# Mutations in a minibinder against a Pseudomonas DUF2931 protein

The target is a DUF2931 domain-containing protein from Pseudomonas.

Target sequence: MTTYLQHLSFLASIACTSPGYRGRVEASELKPVRPGGNPFQPGEVLPNQTGWVTATDFPLSPQPFWFGCFRHADGSLGYEIRRWARHEAYHNYRLDLSQNSYVGLYAPGSEPLAHWWMGDVQFNGFTVEPGLHSRMHLLANRKKPLRAHTRRQVRDHWYCFLNAENGDVLEFTLDIQSVGEERR

Starting binder sequence: MSDEDEDLTEEELDEFYEKENKLAFELEKEAKKVTTEKEKKKLRKKYEKKFKKVMGDKYDYKSLFAHVFRM

A model of the two together, with the target as the first chain:
Amino acid sequence: MTTYLQHLSFLASIACTSPGYRGRVEASELKPVRPGGNPFQPGEVLPNQTGWVTATDFPLSPQPFWFGCFRHADGSLGYEIRRWARHEAYHNYRLDLSQNSYVGLYAPGSEPLAHWWMGDVQFNGFTVEPGLHSRMHLLANRKKPLRAHTRRQVRDHWYCFLNAENGDVLEFTLDIQSVGEERR
Amino acid sequence: MSDEDEDLTEEELDEFYEKENKLAFELEKEAKKVTTEKEKKKLRKKYEKKFKKVMGDKYDYKSLFAHVFRM
């Protein structure tokens, strides 16, 4: 039994600010420009949308996410997080966990396996207002902070998958762009 | 005099991605029921036909939904 709270829901991009993982949360893996001798543009990297959510230092435009606030029966505030990319693939798809606890994008309307909490381990909230909100953790189902797992180097750039069980715990900075956003 | 091939209006793009959403939802629901690589291969071929029919021949369903089959 949950209640949607539009006035505490917002659009934000997500920066990863942990040492060694400075970058952004994006809806893309990276792939190199075709192997086998690049005659014209050695060292190029392209985004590759596979449905996984990653952290990367590749200079993509910051990906906004919709954070939908829900009050749970115990009074706590949890979030549903969706990719906000109107007129593009994966728009409005939910961040959720795979069977191996990786974060992926799943169709709207499917039953979620995870809800998200933000703040320290005690789920203390922050004031929902536009601007930067630093030193945040994203916790799957209240208890499991998102971690960086399976880091990959693709030429001069890196990316890693996000995982609720394995890897190094990540700190995030939210850049809240607008508040009171409708669920779409 | 120029024609803008493949430039869809915002309304056409919304309709296009609503079709994707419905197919993705059904794919995810069916994918939860399969466990073997043989079953996954059959499911992938089934949805290859569905995505191609609804979204068009150039839609890259294999890349965009790779995560559904890599659990």
């Amino acid at each position: 039994m949950t209640t949607y709270l539009q006035h505490l829901s917002f659009l934000a991009s997500i920066a990863c600010t942990s040492p060694g993982y400075r970058g952004r949360v994006e809806a893309s893996e990276l792939k190199p420009v075709r192997p086998g001798g690049n005659p014209f543009q050695p060292g190029e990297v392209l985004p590759n949308q596979t449905g996984w959510v990653t952290a990367t230092d590749f200079p993509l435009s910051p990906q906004p996410f919709w954070f939908g606030c829900f009050r749970h029966a115990d009074g706590s505030l949890g979030y549903e997080i969706r990719r906000w990319a109107r007129h593009e693939a994966y728009h409005n798809y939910r961040l959720d966990l795979s069977q191996n606890s990786y974060v992926g994008l799943y169709a709207p309307g499917s039953e979620p396996l995870a809800h998200w909490w933000m703040g320290d381990v005690q789920f203390n909230g922050f004031t929902v207002e536009p601007g930067l909100h630093s030193r945040m953790h994203l916790l799957a189902n209240r208890k499991k902070p998102l971690r960086a797992h399976t880091r990959r180097q693709v030429r001069d750039h890196w990316y890693c998958f996000l995982n609720a069980e394995n890897g190094d715990v990540l700190e995030f900075t939210l850049d809240i762009q607008s508040v009171g956003e409708e669920r779409r | 005099m120029s024609d803008e091939d493949e430039d869809l209006t915002e309304e056409e793009l919304d309709e296009f991605y609503e079709k994707e959403n419905k197919l993705a939802f059904e794919l995810e629901k069916e994918a939860k029921k399969v466990t073997t690589e043989k079953e996954k291969k059959k499911l992938r071929k089934k949805y290859e036909k569905k995505f191609k029919k609804v979204m068009g021949d150039k839609y890259d369903y294999k890349s965009l939904f790779a995560h559904v089959f890599r659990m």

Nothing here has been tested at the bench: all structures and effects on binding are computed.

Candidate 1. The binder mutations E28M/R70Q give a far poorer predicted binder than the starting design, which serves as the reference. In that design, E28 on the binder's first helix only grazes target A107, and R70 on the third helix has no lasting partner. The mutant cannot be placed on the target with confidence. Such sparse original contacts do not explain the loss, and both mutations are dropped.

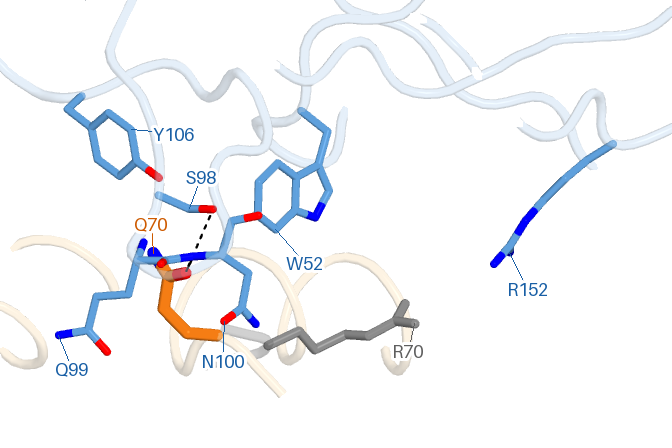
R70Q is shown with target W52, S98, Q99, N100, Y106 and R152, with the old side chain in gray, the new one in orange and target residues in blue. Here and below, any dashes link polar atoms that lie close in one sampled model; a bond that most other predictions lack is treated as absent in the text.

Candidate 2. R70D alone comes out ahead in the prediction. Where the arginine had no steady contact, the aspartate rests against target W52, and the binder shifts its position. Binder D14 gains a salt bridge to target R86 and binder F65 meets target Y93, while the backbone of binder M71 loses its hydrogen bond to target N100. Since D14 is far along the chain from the mutation, the short acidic side chain may act by letting the whole binder settle differently. This candidate becomes the reference.

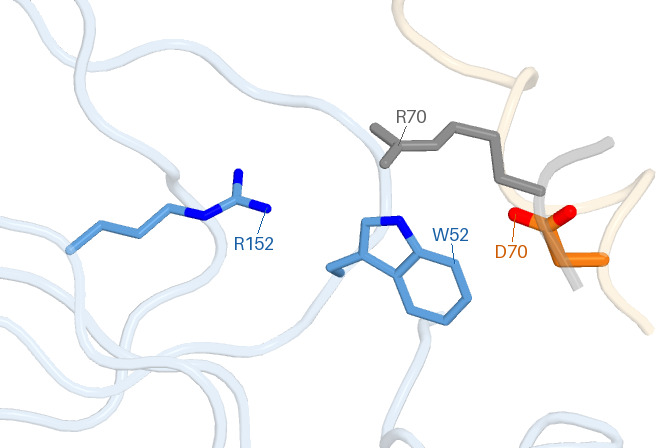
R70D is shown beside target W52 and R152.

Candidate 3. F25W/E28L is strongly disfavored by the calculation. Both positions lie on the first helix. In the reference, F25 lies against the target loop A107, P108 and G109, while E28 packs against target Y106 and A107 and hydrogen-bonds to the A107 backbone. No reliable binding arrangement emerges for the mutant. A leucine side chain cannot form that hydrogen bond, and tryptophan may be too bulky for the loop, but the two effects cannot be separated. The reference is unchanged.

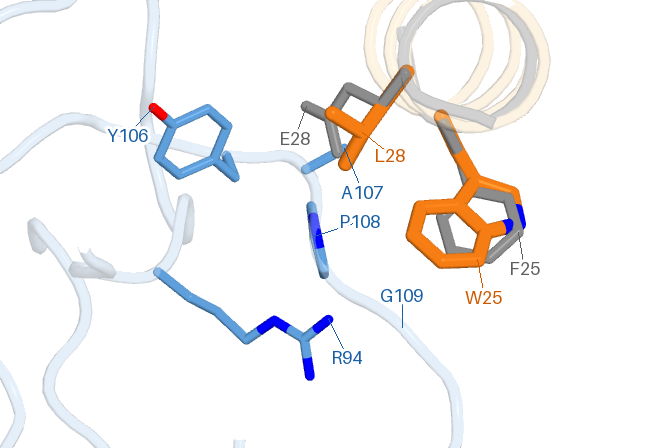
F25W and E28L, laid onto the earlier design's pose, appear with target R94, Y106, A107, P108 and G109.

Candidate 4. A24M/H67R is predicted to weaken binding greatly. Binder A24, on the first helix, sits against target Y93. Binder H67, on the third, nestles among target G51, W52 and Y106 and hydrogen-bonds to the backbone of T50 and L105. With both replaced, the model finds no convincing complex. A compact imidazole offers a flat face and polar atoms in fixed positions, which a long, flexible arginine probably cannot reproduce. Methionine may also crowd Y93. Neither mutation is kept.

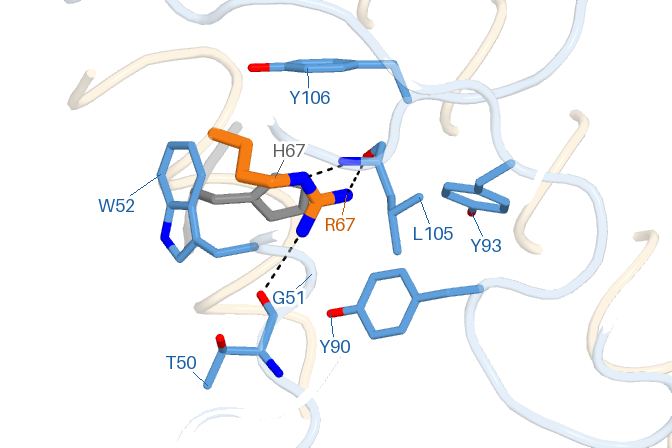
H67R is shown with target T50, G51, W52, Y90, Y93, L105 and Y106.

Candidate 5. The calculation favors S63L/L64K/M71R. On the third helix, position 63 trades serine's hydrogen bond to the backbone of target Q49 for leucine's packing against target T50. K64 keeps the backbone hydrogen bond and packing that leucine had with target Y90, as lysine's long hydrocarbon stem allows. At the binder's C-terminus, R71 stays against target Y106, gives up methionine's backbone hydrogen bond to target Q99 and forms a salt bridge with target D96.

This charge pair is a plausible source of the gain, though no mutation is tested alone. The gain comes despite losses on the first helix, where D14 parts from target R86, and E20 and A24 from target Y93. All three mutations enter the reference.

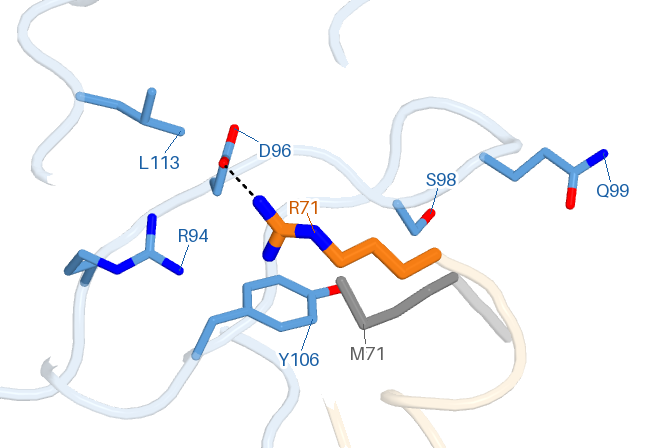
M71R is shown with target R94, D96, S98, Q99, Y106 and L113.

Candidate 6. F25Y/F65V yields a better predicted binder. Y25 on the first helix touches only target G109, whereas phenylalanine also covered A107 and P108. V65 on the third helix loses the contact that phenylalanine made with target Y93. Both sites thus make less contact, so local packing does not explain the result.

Elsewhere, binder E10, L13 and D14 leave target H87. E10 gains a salt bridge and a backbone hydrogen bond with target R86, and L13 packs against the same arginine. Pairing with both its charged tip and its nonpolar stem may be what helps. The two mutations are carried forward together in the new reference.

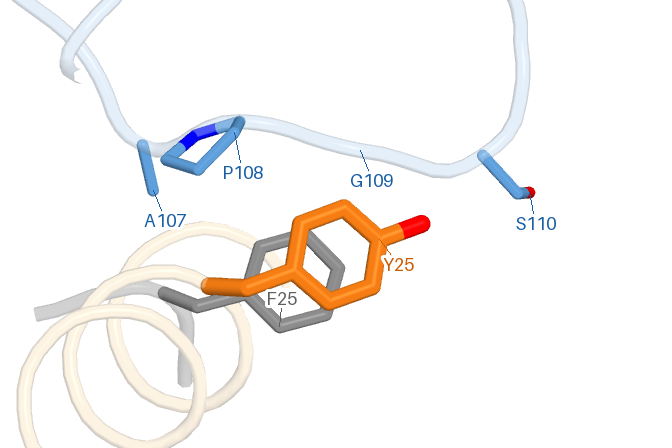
F25Y is shown with target A107, P108, G109 and S110.

Candidate 7. Y59L falls far behind in the prediction. Binder Y59, in the loop before the third helix, hydrogen-bonds to the backbone of target H87 and lies against E88 and A89. Leucine, which is shorter and has no hydroxyl, makes no stable contact. Binder E10 and L13 also let go of target R86 and, with D14, return to H87. As this is a single mutation, it suggests that tyrosine's reach and polar tip help to seat the binder on this target loop. The reference keeps Y59.

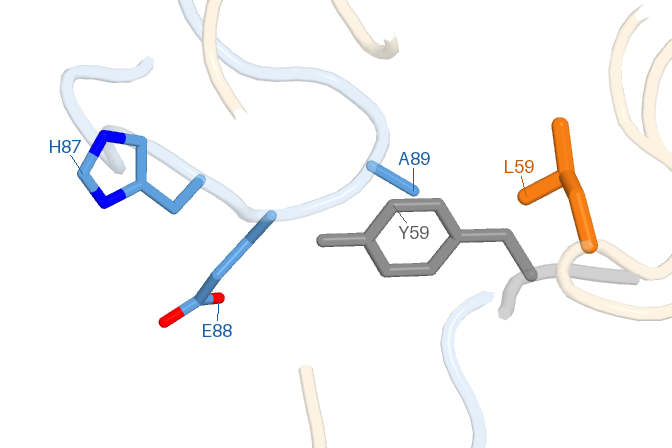
Y59L is shown with target H87, E88 and A89.

Candidate 8. D14E/E20S/K64Y is predicted to be very harmful. In the reference as it now stands, binder D14 forms a salt bridge with target R86, and binder E20 both packs against and hydrogen-bonds to target Y93. Binder K64 lies along target Y90 and hydrogen-bonds to Y93 and the A89 backbone. The mutant has no dependable placement, so its contacts are unknown. Serine probably falls short of Y93, a rigid ring may fit poorly where lysine lay, and glutamate moves the charge at position 14 outward. Any of these could contribute, and none is adopted.

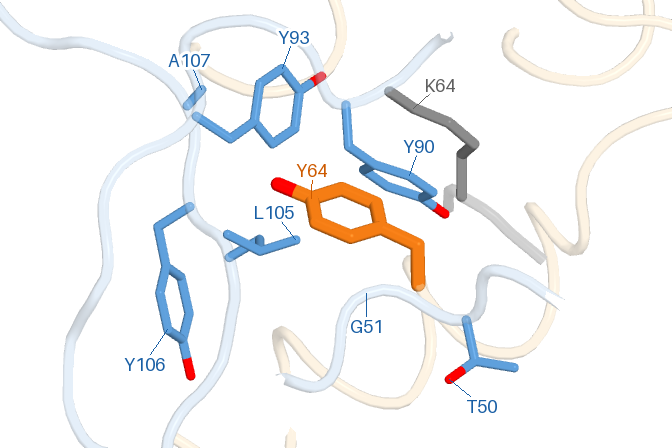
K64Y is shown with target T50, G51, Y90, Y93, L105, Y106 and A107.

Candidate 9. E10Q/D70E makes a much poorer predicted binder. Neutral Q10 still hydrogen-bonds to target R86 but cannot keep the salt bridge. E70 gains a hydrogen bond to target W52, which D70 now only brushes. Binder L13 moves from target R86 to H87, and hydrogen bonds are lost from binder Y17 to the target E88 backbone and from binder E20 to target Y93. New contacts, including binder K64 against target Y93, do not compensate. The lost charge is a reasonable suspect, although the longer side chain at position 70 may share the blame. The reference stands.

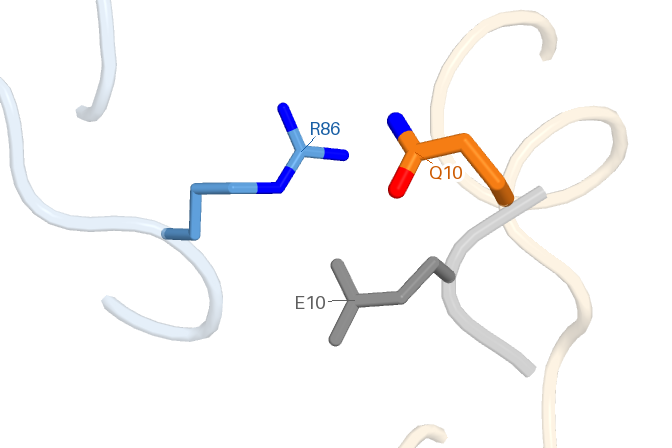
E10Q is shown beside target R86.

Candidate 10. The calculation strongly disfavors E28I/K64M, and the pair is discarded. Binder E28 hydrogen-bonds to the backbone of target A107, and binder K64 to target Y93 and the A89 backbone. The replacements offer nonpolar bulk without equivalent polar groups, and the position of the mutant on the target is left uncertain. Leucine served at position 64 in earlier references, so a nonpolar residue there need not prevent docking. That casts some suspicion on E28I without isolating it.

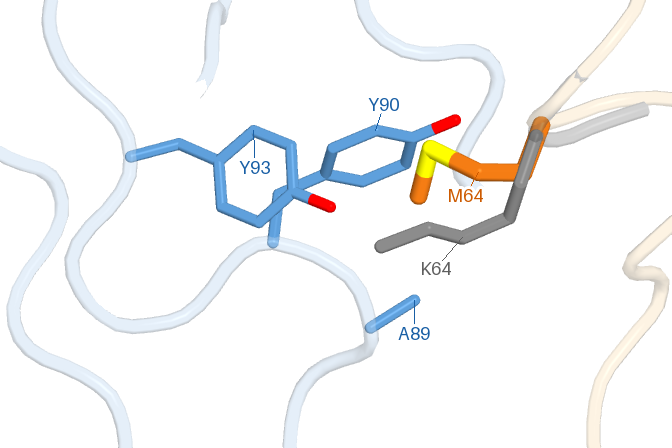
K64M, laid onto the earlier design's pose, appears with target A89, Y90 and Y93.

Candidate 11. E28R/Y59V/L63I comes out far behind in the prediction. R28 only skims target Q99 and Y106, losing glutamate's hold on A107. V59 touches target Y90 in place of H87, E88 and A89, while I63 keeps leucine's contact with target T50. The binder shifts: its Y17 gains packing against target Y93 and P108, and its N21 bonds to the P108 backbone, but E10 and L13 release target R86. That release also follows Y59L, consistent with a need for tyrosine at position 59, though the charge reversal at 28 may add to the damage. The reference is retained.

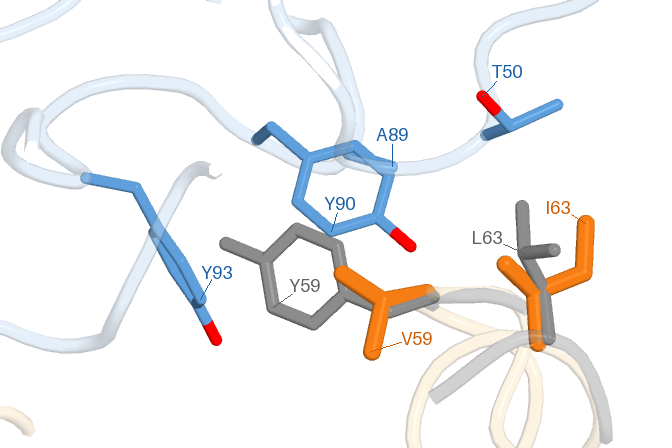
Y59V and L63I are shown with target T50, A89, Y90 and Y93, with the old binder laid onto the new pose.

Candidate 12. K64G by itself is predicted to weaken binding sharply. Glycine retains a backbone hydrogen bond to target Y90, but lysine's packing against that ring and its bonds to A89 and Y93 disappear. Binder Y59 loses its hold on target H87 and E88, and binder N21 its hydrogen bond to target N92. Binder L63 gains contact with Y90, yet this and other new contacts fall short. Position 64 appears to need a side chain against Y90, and glycine's flexibility may also unsettle the helix. Lysine stays in the reference.

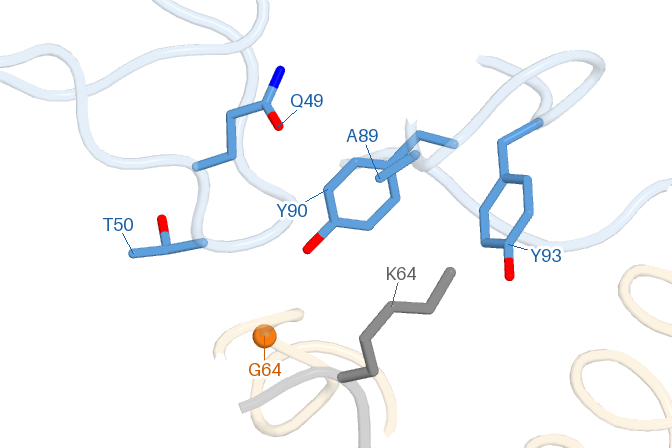
K64G is shown with target Q49, T50, A89, Y90 and Y93.

Candidate 13. E10F/L13N/E28K, all on the first helix, is a far poorer predicted binder. The mutations remove the acid that pairs with target R86, the leucine that packs against it and the glutamate that bonds to the backbone of target A107. No trustworthy complex is obtained. Two separate regions of contact are altered at once, so the loss is chemically unsurprising but cannot be assigned to either. The candidate is set aside.

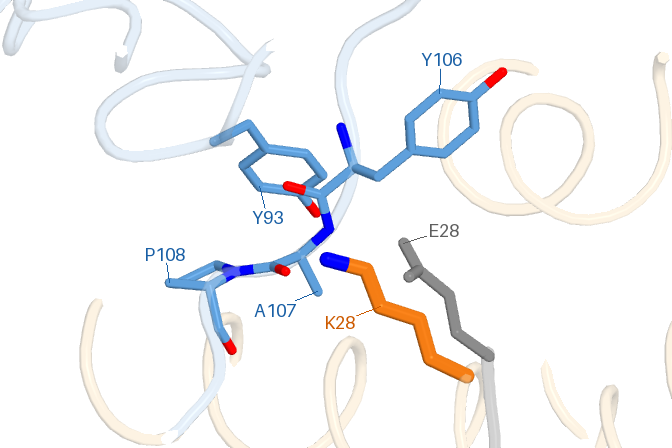
E28K, laid onto the earlier design's pose, appears with target Y93, Y106, A107 and P108.

Candidate 14. The prediction rates A24Y/E28L/L63V as very harmful. In the reference, binder A24 lies against target Y93, E28 against Y106 and A107, and L63 against T50. The model cannot settle on a position for the mutant. Tyrosine may be too large for alanine's place, leucine again removes the side-chain hydrogen bond at position 28, and valine has less reach toward T50. These remain inferences, and the reference does not change.

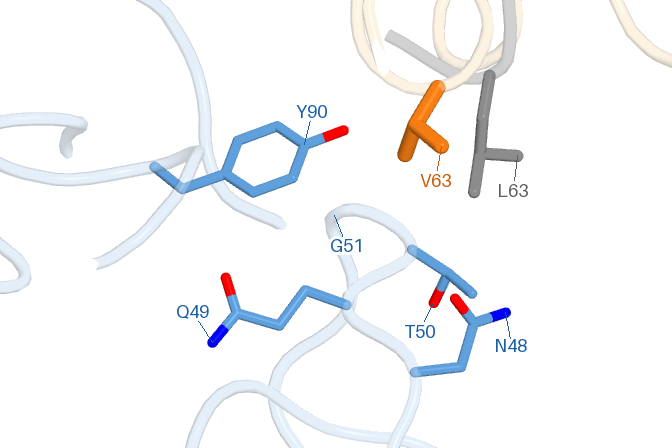
L63V, laid onto the earlier design's pose, appears with target N48, Q49, T50, G51 and Y90.

Candidate 15. E28Q/R71N is heavily disfavored by the calculation. Q28 preserves glutamate's packing against target Y106 and A107 and its hydrogen bond to the A107 backbone. N71 loses arginine's salt bridge to target D96 and its packing against Y106, making only a backbone hydrogen bond to target S98. Hydrogen bonds from binder E10, N21 and Y59 to target R86, N92 and H87, respectively, also disappear. The local changes point toward R71N, although the lost charge at position 28 could matter too. Neither mutation is retained.

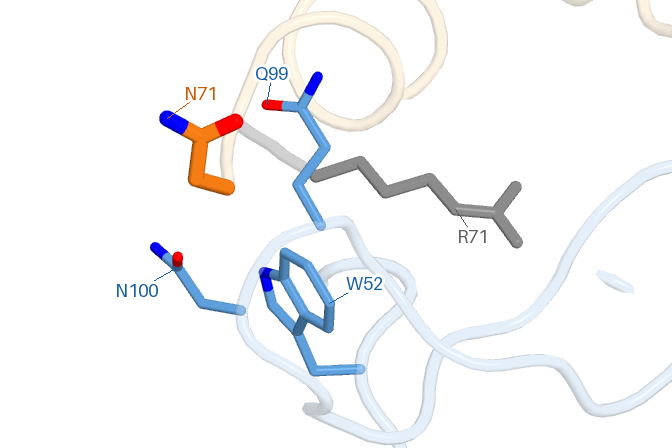
R71N is shown with target W52, Q99 and N100, with the old binder laid onto the new pose.

The best design overall is candidate 6, which carries F25Y/S63L/L64K/F65V/R70D/M71R. It is a far better predicted binder than the starting design, and its interface is modelled with confidence.

Final binder sequence: MSDEDEDLTEEELDEFYEKENKLAYELEKEAKKVTTEKEKKKLRKKYEKKFKKVMGDKYDYKLKVAHVFDR

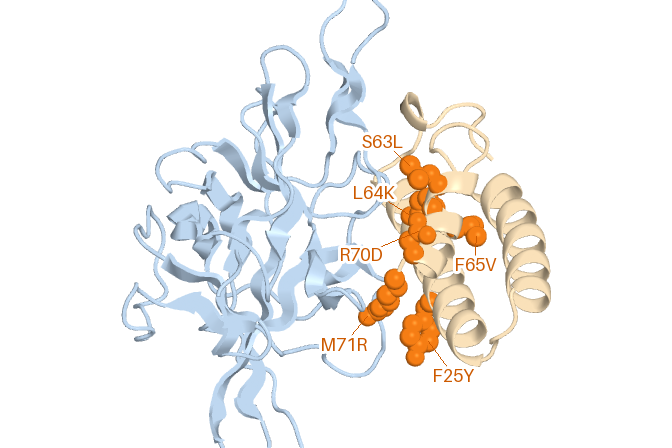
The whole final complex is shown with the target in pale blue, the binder in pale orange and the side chains that differ from the start as orange spheres.

Along the binder's first helix, the predictions favor acids at positions 10 and 14 to pair with target R86, with L13 and Y17 packed against that arginine. Target Y93 is met by binder E20 and the small A24, target N92 and P108 by binder N21, and target G109 by binder Y25. Glutamate is preferred at position 28, against target Y106 and A107. Every candidate that replaces it falls far behind, although each also carries other mutations.

In the rest of the binder, single mutations give the clearest evidence. They favor tyrosine at 59 to reach the target H87 backbone, a substantial side chain such as lysine at 64 against target Y90, and aspartate over arginine at 70, near target W52. Less directly, the predictions support leucine at 63 against target T50, histidine at 67 among G51, W52 and Y106, and arginine at 71 to pair with D96. They argue against glycine at 64 and aliphatic residues at 59 and, more tentatively, against added bulk at 24 or loss of the charges that face target R86 and D96.